User: Here is the target, a HicB-like antitoxin domain protein from Bacillota: MKDRYIFAAIFDYADDGISVRFPDLPGAFSCGETDEEAFRMAKECLAVHLYGMEQDGEVIPEPTRTLDLRLHANESAVLVDVWMPPFRDYMAQKAVKKTLTITKWLNDAAEEANVNFSRILQDGLKSYLGVSDRKSYEKGPVE
And here is the starting nanobody: QVQLQESGGGLVQPGGSLRLSCAASGTSRILYMMGWYRQAPGKERELVASISFFFSTRYAESVEGRFTISRDNVKNTLYLQMNSLKPEDTAMYYCRDFEYKSWGQGTQVTVSS

Predicted structure:
Amino acid sequence: MKDRYIFAAIFDYADDGISVRFPDLPGAFSCGETDEEAFRMAKECLAVHLYGMEQDGEVIPEPTRTLDLRLHANESAVLVDVWMPPFRDYMAQKAVKKTLTITKWLNDAAEEANVNFSRILQDGLKSYLGVSDRKSYEKGPVE
Amino acid sequence: QVQLQESGGGLVQPGGSLRLSCAASGTSRILYMMGWYRQAPGKERELVASISFFFSTRYAESVEGRFTISRDNVKNTLYLQMNSLKPEDTAMYYCRDFEYKSWGQGTQVTVSS
């Protein structure tokens, strides 16, 4: 299972927007009104589609070179990449119950401060493991 | 192979509200793009709203501010909250999955005094 993929997308420009498809990944389809939106949504679409293939145990095909694509009028080939680990982590965020013991003075101080124990624990684990999400998900907790 | 079932249509007075639902089944695959279309008698189907798996939304100009599309990725269900309904919103409403290009059977919405 690879962590990085690059596939060619075809952007089909029309009066009412941009349609995006992946020739190597039938059913991977998205759209957008602008190049920025279409590219962002293409990356999301690619990640979702590849995740589904990984979960189903499907063989992910080798990408077709952009030079080998047949393009119609108003179509452009765009290389789209995805770094899968953050997306896999997002999809795997099912809560798991852990039973823990902490010292009474610390518990009482944390409760007085209205601490979210689950949040603090998860942030601490992420810091220890070196998997901070300070910029990786754009719309982090600070929203 | 994806099966879509709409519900929640009905008769409502102008200014009223309805909530449409669409249950998707028949696949284990994630449906990245889903949307609502509508078709009034003698007119073509038109896109009302669409939503991505990550909740990026688009709306037709005629419904923006009045309609809200949402989805429940756990239940694999698509919703359309329709507020401030007008007679012009009278149509058959269809759920669509963009990956398999599937349509539901439709649910009728009728707005009249």
């Amino acid at each position: 299972m690879k962590d990085r993929y690059i596939f060619a997308a075809i952007f089909d420009y029309a009066d009412d927007g941009i349609s995006v498809r992946f020739p190597d990944l039938p059913g991977a389809f998205s759209c957008g009104e602008t190049d920025e939106e279409a590219f962002r949504m293409a990356k999301e679409c690619l990640a979702v589609h590849l995740y589904g293939m990984e979960q189903d145990g499907e063989v992910i095909p080798e990408p077709t070179r952009t030079l080998d694509l047949r393009l119609h009028a108003n179509e452009s080939a765009v290389l789209v990449d995805v770094w899968m680990p953050p997306f896999r982590d997002y999809m795997a965020q099912k809560a798991v119950k852990k039973t823990l013991t902490i010292t009474k003075w610390l518990n009482d101080a944390a409760e007085e401060a209205n601490v979210n124990f689950s949040r603090i624990l998860q942030d601490g684990l992420k810091s220890y493991l070196g998997v901070s999400d300070r910029k990786s998900y754009e719309k982090g907790p600070v929203e | 192979q994806v099966q879509l079932q709409e519900s929640g249509g009905g008769l409502v007075q102008p200014g009223g509200s309805l909530r449409l639902s669409c249950a998707a089944s028949g696949t284990s695959r994630i449906l990245y793009m889903m949307g609502w279309y509508r078709q009034a008698p003698g007119k073509e189907r038109e896109l009302v709203a669409s939503i991505s798996f990550f909740f990026s939304t688009r709306y037709a100009e005629s419904v923006e501010g009045r309609f809200t599309i949402s989805r429940d990725n756990v239940k694999n269900t698509l919703y359309l909250q329709m507020n401030s309904l007008k007679p012009e919103d009278t149509a058959m409403y269809y759920c669509r999955d963009f990956e398999y290009k599937s349509w539901g059977q439709g649910t009728q919405v009728t707005v009249s005094s």
Where do they meet?

Model: The site is largely helical, with a strand and loops alongside. With each chain numbered sequentially, the binder's CDR1 lies against target V48 and reaches the acidic D56 and E58. CDR2 meets target M41, E44, F87, Y90 and M91, while CDR3 touches target G27 and F29. All structures here are computed rather than measured, and every outcome rests on how a prediction model scores the interface.

User: What does the binder mutation E99→N do in CDR3?

Model: It is predicted to bind more tightly. E99 only rests against target G27, whereas N99 hydrogen-bonds to the backbone of target G27 and F29. A short, neutral amide probably suits this exposed backbone better. Binder I30 loses touch with target Y51, but N99 joins the parent sequence, the best design so far and the basis for the next round.

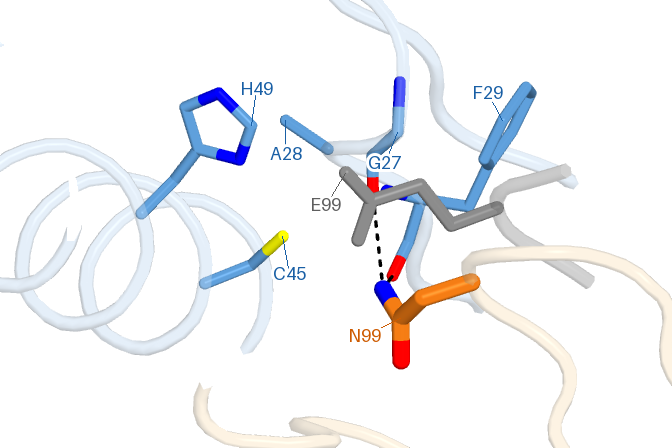
E99→N near target G27 and F29, with the old side chain gray, the new one orange and target residues blue. Each close-up shows one of several predicted models, with close polar atoms joined by dashes; the text goes by what most predictions agree on, which may be fewer bonds.

User: And Y32→V, in CDR1?

Model: That is inferior by the score. Y32 lies against target S30, E44, C45 and V48, and hydrogen-bonds to E44 and the M41 backbone. Valine keeps only C45 and V48, and the binder shifts. New CDR2 bonds to target E44 apparently cannot replace the ring and its hydroxyl.

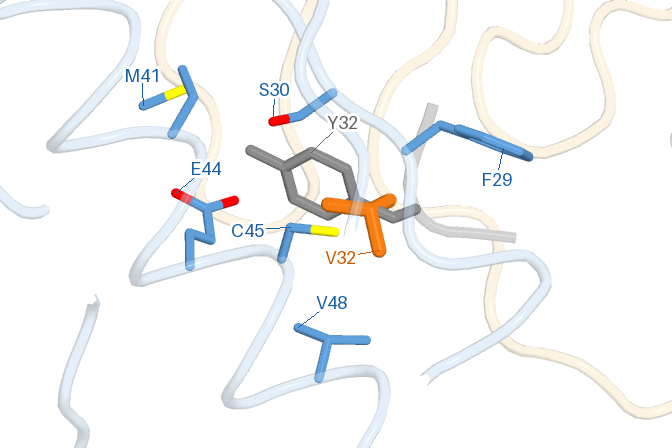
Y32→V among target S30, M41, E44, C45 and V48.

User: What about F54→W in CDR2?

Model: It is expected to hurt. Tryptophan keeps phenylalanine's contacts with target E44, F87 and Y90, adds V131 and bonds to E44 through its backbone. However, the pose moves, and binder Y32, R58 and N99 each lose a hydrogen bond, which may outweigh the gains.

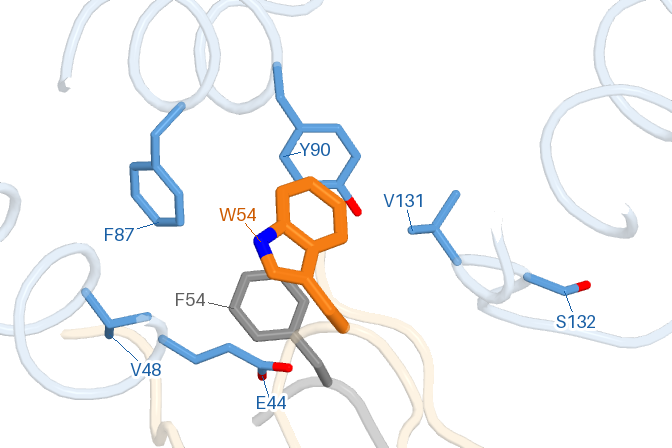
F54→W beside target E44, F87, Y90 and V131.

User: How does S56→T fare, also in CDR2?

Model: It is computed to be favorable and enters the parent sequence. Both serine and threonine sit against target M41, so the contacts offer no clear explanation. The extra methyl group may fit the methionine more snugly.

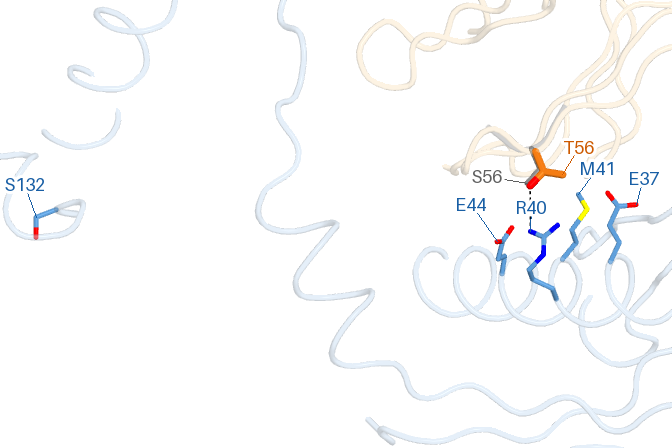
S56→T near target R40 and M41.

User: What happens with F54→L?

Model: The variant is predicted to bind much more weakly. F54 rests against target E44 and F87, and with leucine the model cannot place the binder reliably. This suggests that the spot needs a broad, flat ring more than hydrophobicity alone.

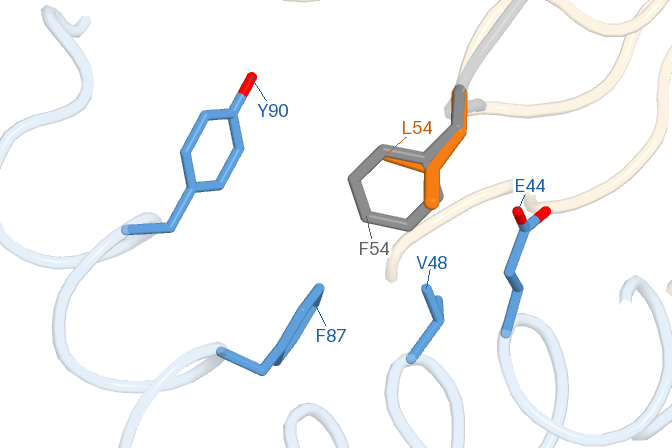
F54→L near target E44 and F87, with the variant laid onto the earlier pose.

User: And F54→W now that T56 is present?

Model: It is far inferior by the score. W54 again reaches target V131 and bonds to E44, and it touches Y90 but no longer F87. As the binder shifts, its Y32 trades a bond to target E44 for one to S30, and its R58 leaves target D16 and E33. The larger ring seems hard to accommodate in this sequence, so F54 stays.

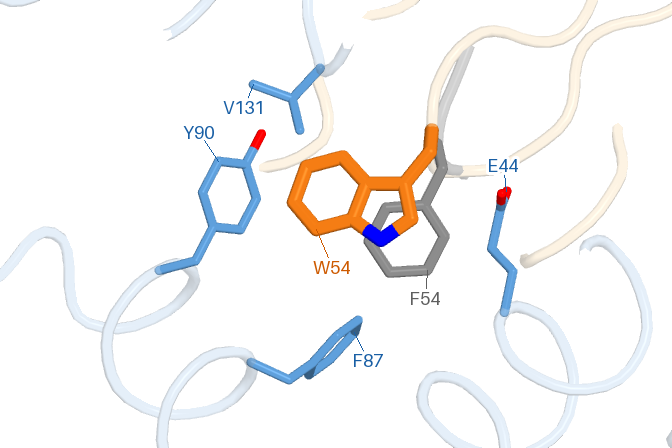
F54→W near target E44, Y90 and V131, with the old binder laid onto the new pose.

User: What does Y32→I give?

Model: It is computed to be strongly unfavorable, and no dependable binding geometry emerges. Like valine, isoleucine is branched and nonpolar. It presumably cannot span target S30, M41, E44, C45 and V48 as tyrosine does, and it has no hydroxyl to offer.

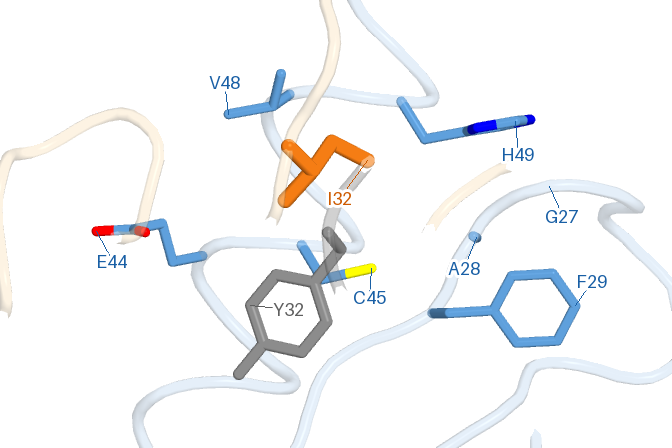
Y32→I near target E44, C45 and V48.

User: Suppose I30→L and Y32→F in CDR1 come together with Y100→N in CDR3?

Model: The combination is expected to hurt. L30 extends from target V48 to Y51, F87 and M91. F32 keeps tyrosine's nonpolar contacts but loses both hydrogen bonds, and N100 gives up a faint touch on target G27 and H49. The pose also shifts. The missing hydroxyl at binder position 32 is a plausible cause, though this round cannot separate the mutations.

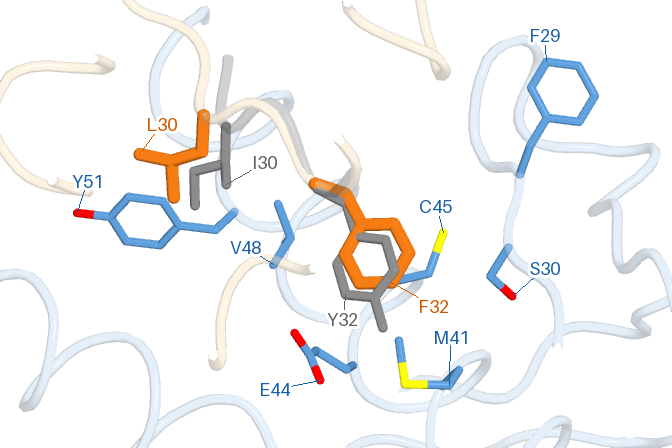
Y32→F and I30→L near target S30, E44, V48 and Y51, with the old binder laid onto the new pose.

User: How about R29→K in CDR1 with F53→L in CDR2?

Model: The pair is predicted to bind far more weakly. Lysine keeps the salt bridges to target D56 and E58 but loses arginine's contact with target G52 and M53. L53 settles against target V48 and M91, which F53 only grazes. The binder moves, and its R58 loses a salt bridge to target E33. Either mutation could be responsible.

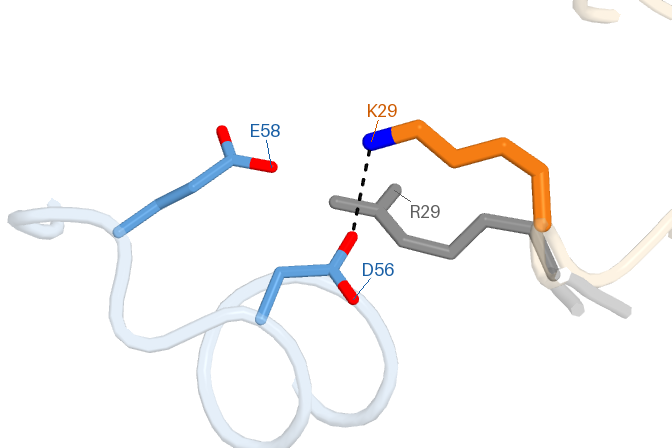
R29→K beside target D56 and E58, with the old binder laid onto the new pose.

User: And R29→G alone?

Model: By the score it is greatly inferior, and the binder's placement becomes uncertain. Glycine removes both the charge that pairs with target D56 and E58 and the long side chain lying across target G52 and M53. Binder R29 therefore looks like an anchor.

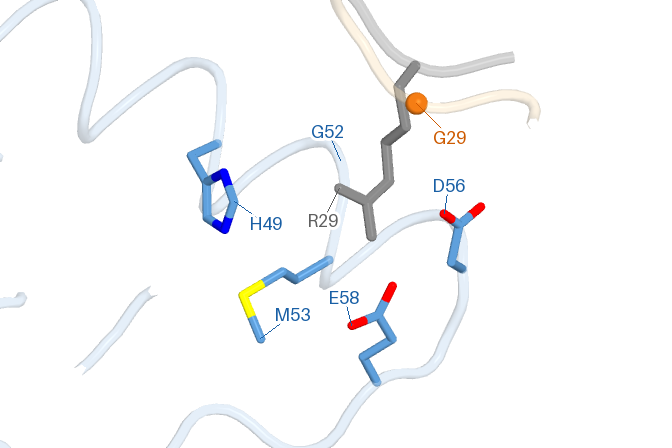
R29→G near target G52, M53, D56 and E58.

User: What is the effect of F53→Q?

Model: It is expected to hurt badly, leaving no trustworthy pose. F53 only brushes target V48, M91 and K94, so its contacts hardly explain a drop this large. A polar amide may be a poor match for the mostly hydrophobic surroundings.

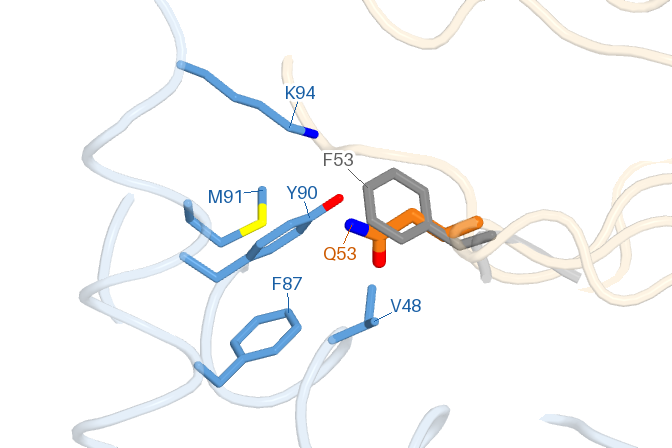
F53→Q near target V48, M91 and K94.

User: What if I30→P accompanies F54→W?

Model: Together they are superior by the score, and both join the parent sequence. P30 adds target Y51 to isoleucine's contact with V48. W54 keeps target E44 and F87, adds Y90 and V131, and bonds to E44 through its backbone. In the shifted pose, binder S52 and the F53 backbone also bond to target E44, while binder Y32 switches from E44 to S30.

F54→W alone is computed to be very unfavorable in the same parent sequence, so proline makes the difference, perhaps by stiffening CDR1 in a shape that suits this pose. Proline without the tryptophan is untested.

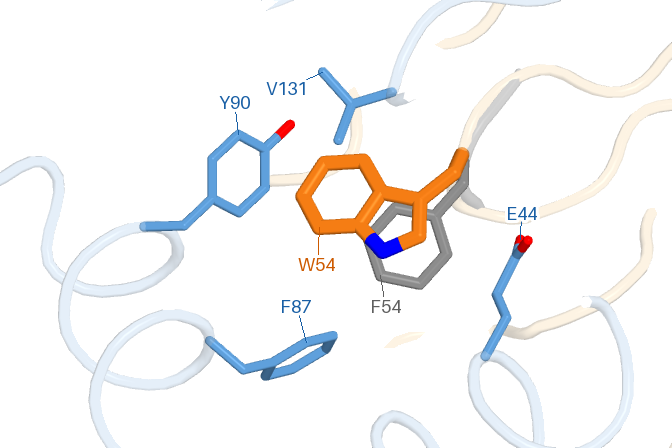
F54→W among target E44, F87, Y90 and V131, with the old binder laid onto the new pose.

User: What do F53→W and the CDR3 mutation F98→Y do together?

Model: They are computed to be highly unfavorable. Binder F53 now nestles among target E44, V48, F87, Y90 and M91, and tryptophan touches the same set. Neither residue at binder position 98 makes a lasting contact. Binder Y32 loses some contact with target M41, but that explains little. Crowding by the indole is one possibility.

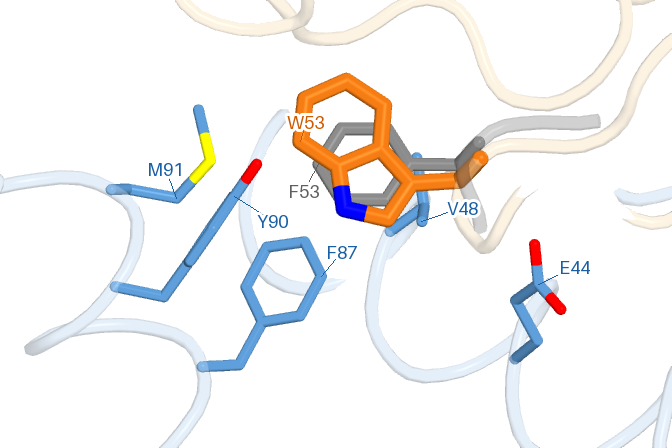
F53→W among target E44, V48, F87, Y90 and M91.

User: And F53→V with Y59→P in CDR2 and R96→Y in CDR3?

Model: Predicted binding is much weaker, and the model finds no convincing arrangement. Valine is probably too small for the space F53 fills. Binder Y59 and R96 have no stable contact with the target, but replacing them could disturb the nanobody's own fold, so the cause remains open.

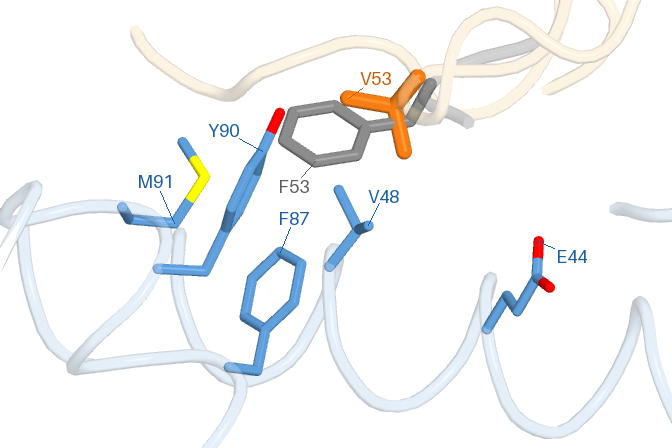
F53→V near target V48, F87, Y90 and M91.

User: What about M33→L and M34→L in CDR1, plus Y100→R?

Model: This set is expected to help, and the parent sequence takes all three. L33 lightly touches target F29, S30 and M41, where methionine grazes only M41. Binder positions 34 and 100 have no persistent target contact before or after. Elsewhere, binder S52 gains contact with target M41 as Y32 loses some, and binder N99 settles against target F29. The benefit may be indirect, and no single mutation can be credited.

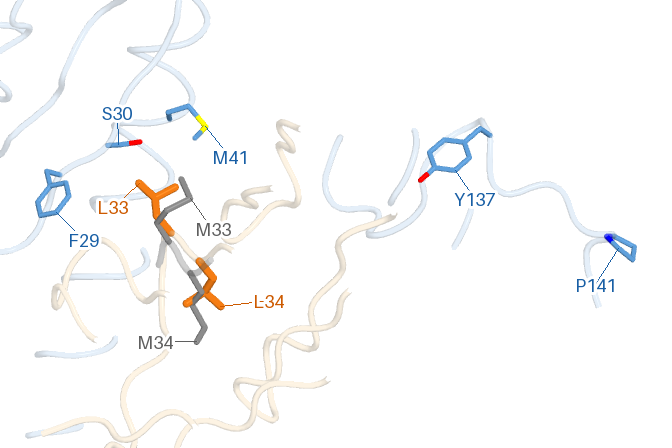
M33→L and M34→L, with target F29, S30 and M41.

User: How does Y32→N fare with W54→F and F55→G in CDR2?

Model: It is inferior by the score. N32 keeps only target C45 and V48, losing tyrosine's hydrogen bonds to S30 and the M41 backbone. F54 no longer reaches target V131, and G55 gives up phenylalanine's contacts with V131 and S132. The pose shifts too. All three side chains shrink, so lost surface is a likely cause, though their shares are unknown.

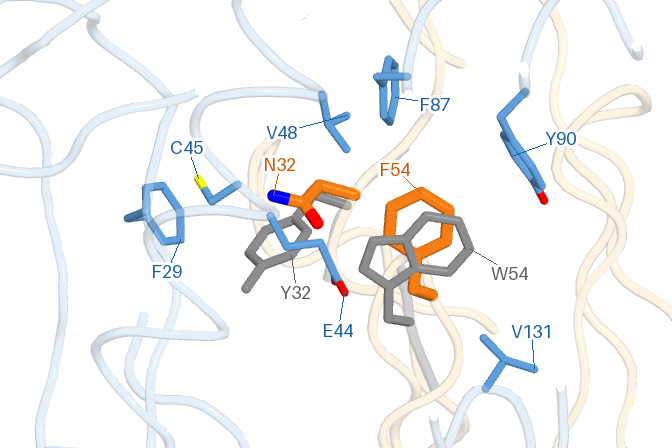
W54→F and Y32→N near target E44, C45, V48, F87, Y90 and V131.

User: What does S28→G do in CDR1?

Model: It is essentially neutral by the score, and the parent sequence keeps serine. Glycine loses a hydrogen bond to target D56. That bond seems dispensable, perhaps because binder R29 already engages the same aspartate.

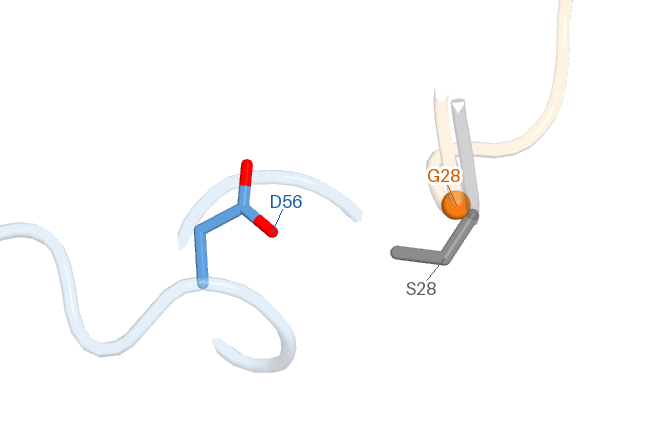
S28→G beside target D56.

User: And F53→L by itself?

Model: It is predicted to bind far more weakly. Leucine keeps target V48 and F87 and bonds to E44 through its backbone, but loses the ring's contacts with E44, Y90 and M91. Binder framework residue N73 also loses its close fit against target Y90. Phenylalanine appears to fill this hydrophobic patch in a way leucine cannot.

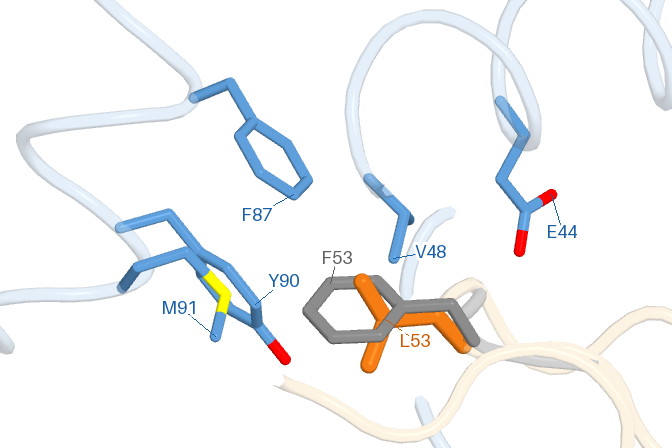
F53→L among target E44, V48, F87, Y90 and M91.

User: Which design comes out best overall?

Model: The one carrying I30→P, M33→L, M34→L, F54→W, S56→T, E99→N and Y100→R. It is far superior to the start by the score, and its interface is predicted with confidence.
Its sequence is: QVQLQESGGGLVQPGGSLRLSCAASGTSRPLYLLGWYRQAPGKERELVASISFWFTTRYAESVEGRFTISRDNVKNTLYLQMNSLKPEDTAMYYCRDFNRKSWGQGTQVTVSS

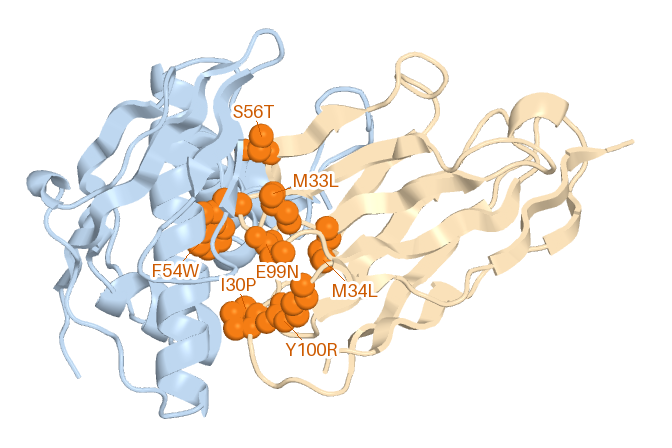
The final complex, with the target pale blue, the binder pale orange and side chains that differ from the start as orange spheres.

User: So what does this target want from a binder?

Model: The predictions favor aromatic rings over the helical surface around target E44, V48, F87 and Y90. Binder position 32 does best as tyrosine, with a ring for packing and a hydroxyl for hydrogen bonding. Position 53 favors phenylalanine. Position 54 favors an aromatic, with tryptophan coming out ahead only alongside proline at 30.

Around that core, the predictions favor binder R29 against target D56 and E58, T56 against target M41, and N99 against the backbone of target G27 and F29. Binder S28 appears optional.

They argue against small or aliphatic replacements for the binder's Y32, F53 and F54 or W54, a polar residue at 53, and stripping the side chain from R29. Extra contacts are not enough on their own, since a larger side chain can shift the pose and cost bonds elsewhere.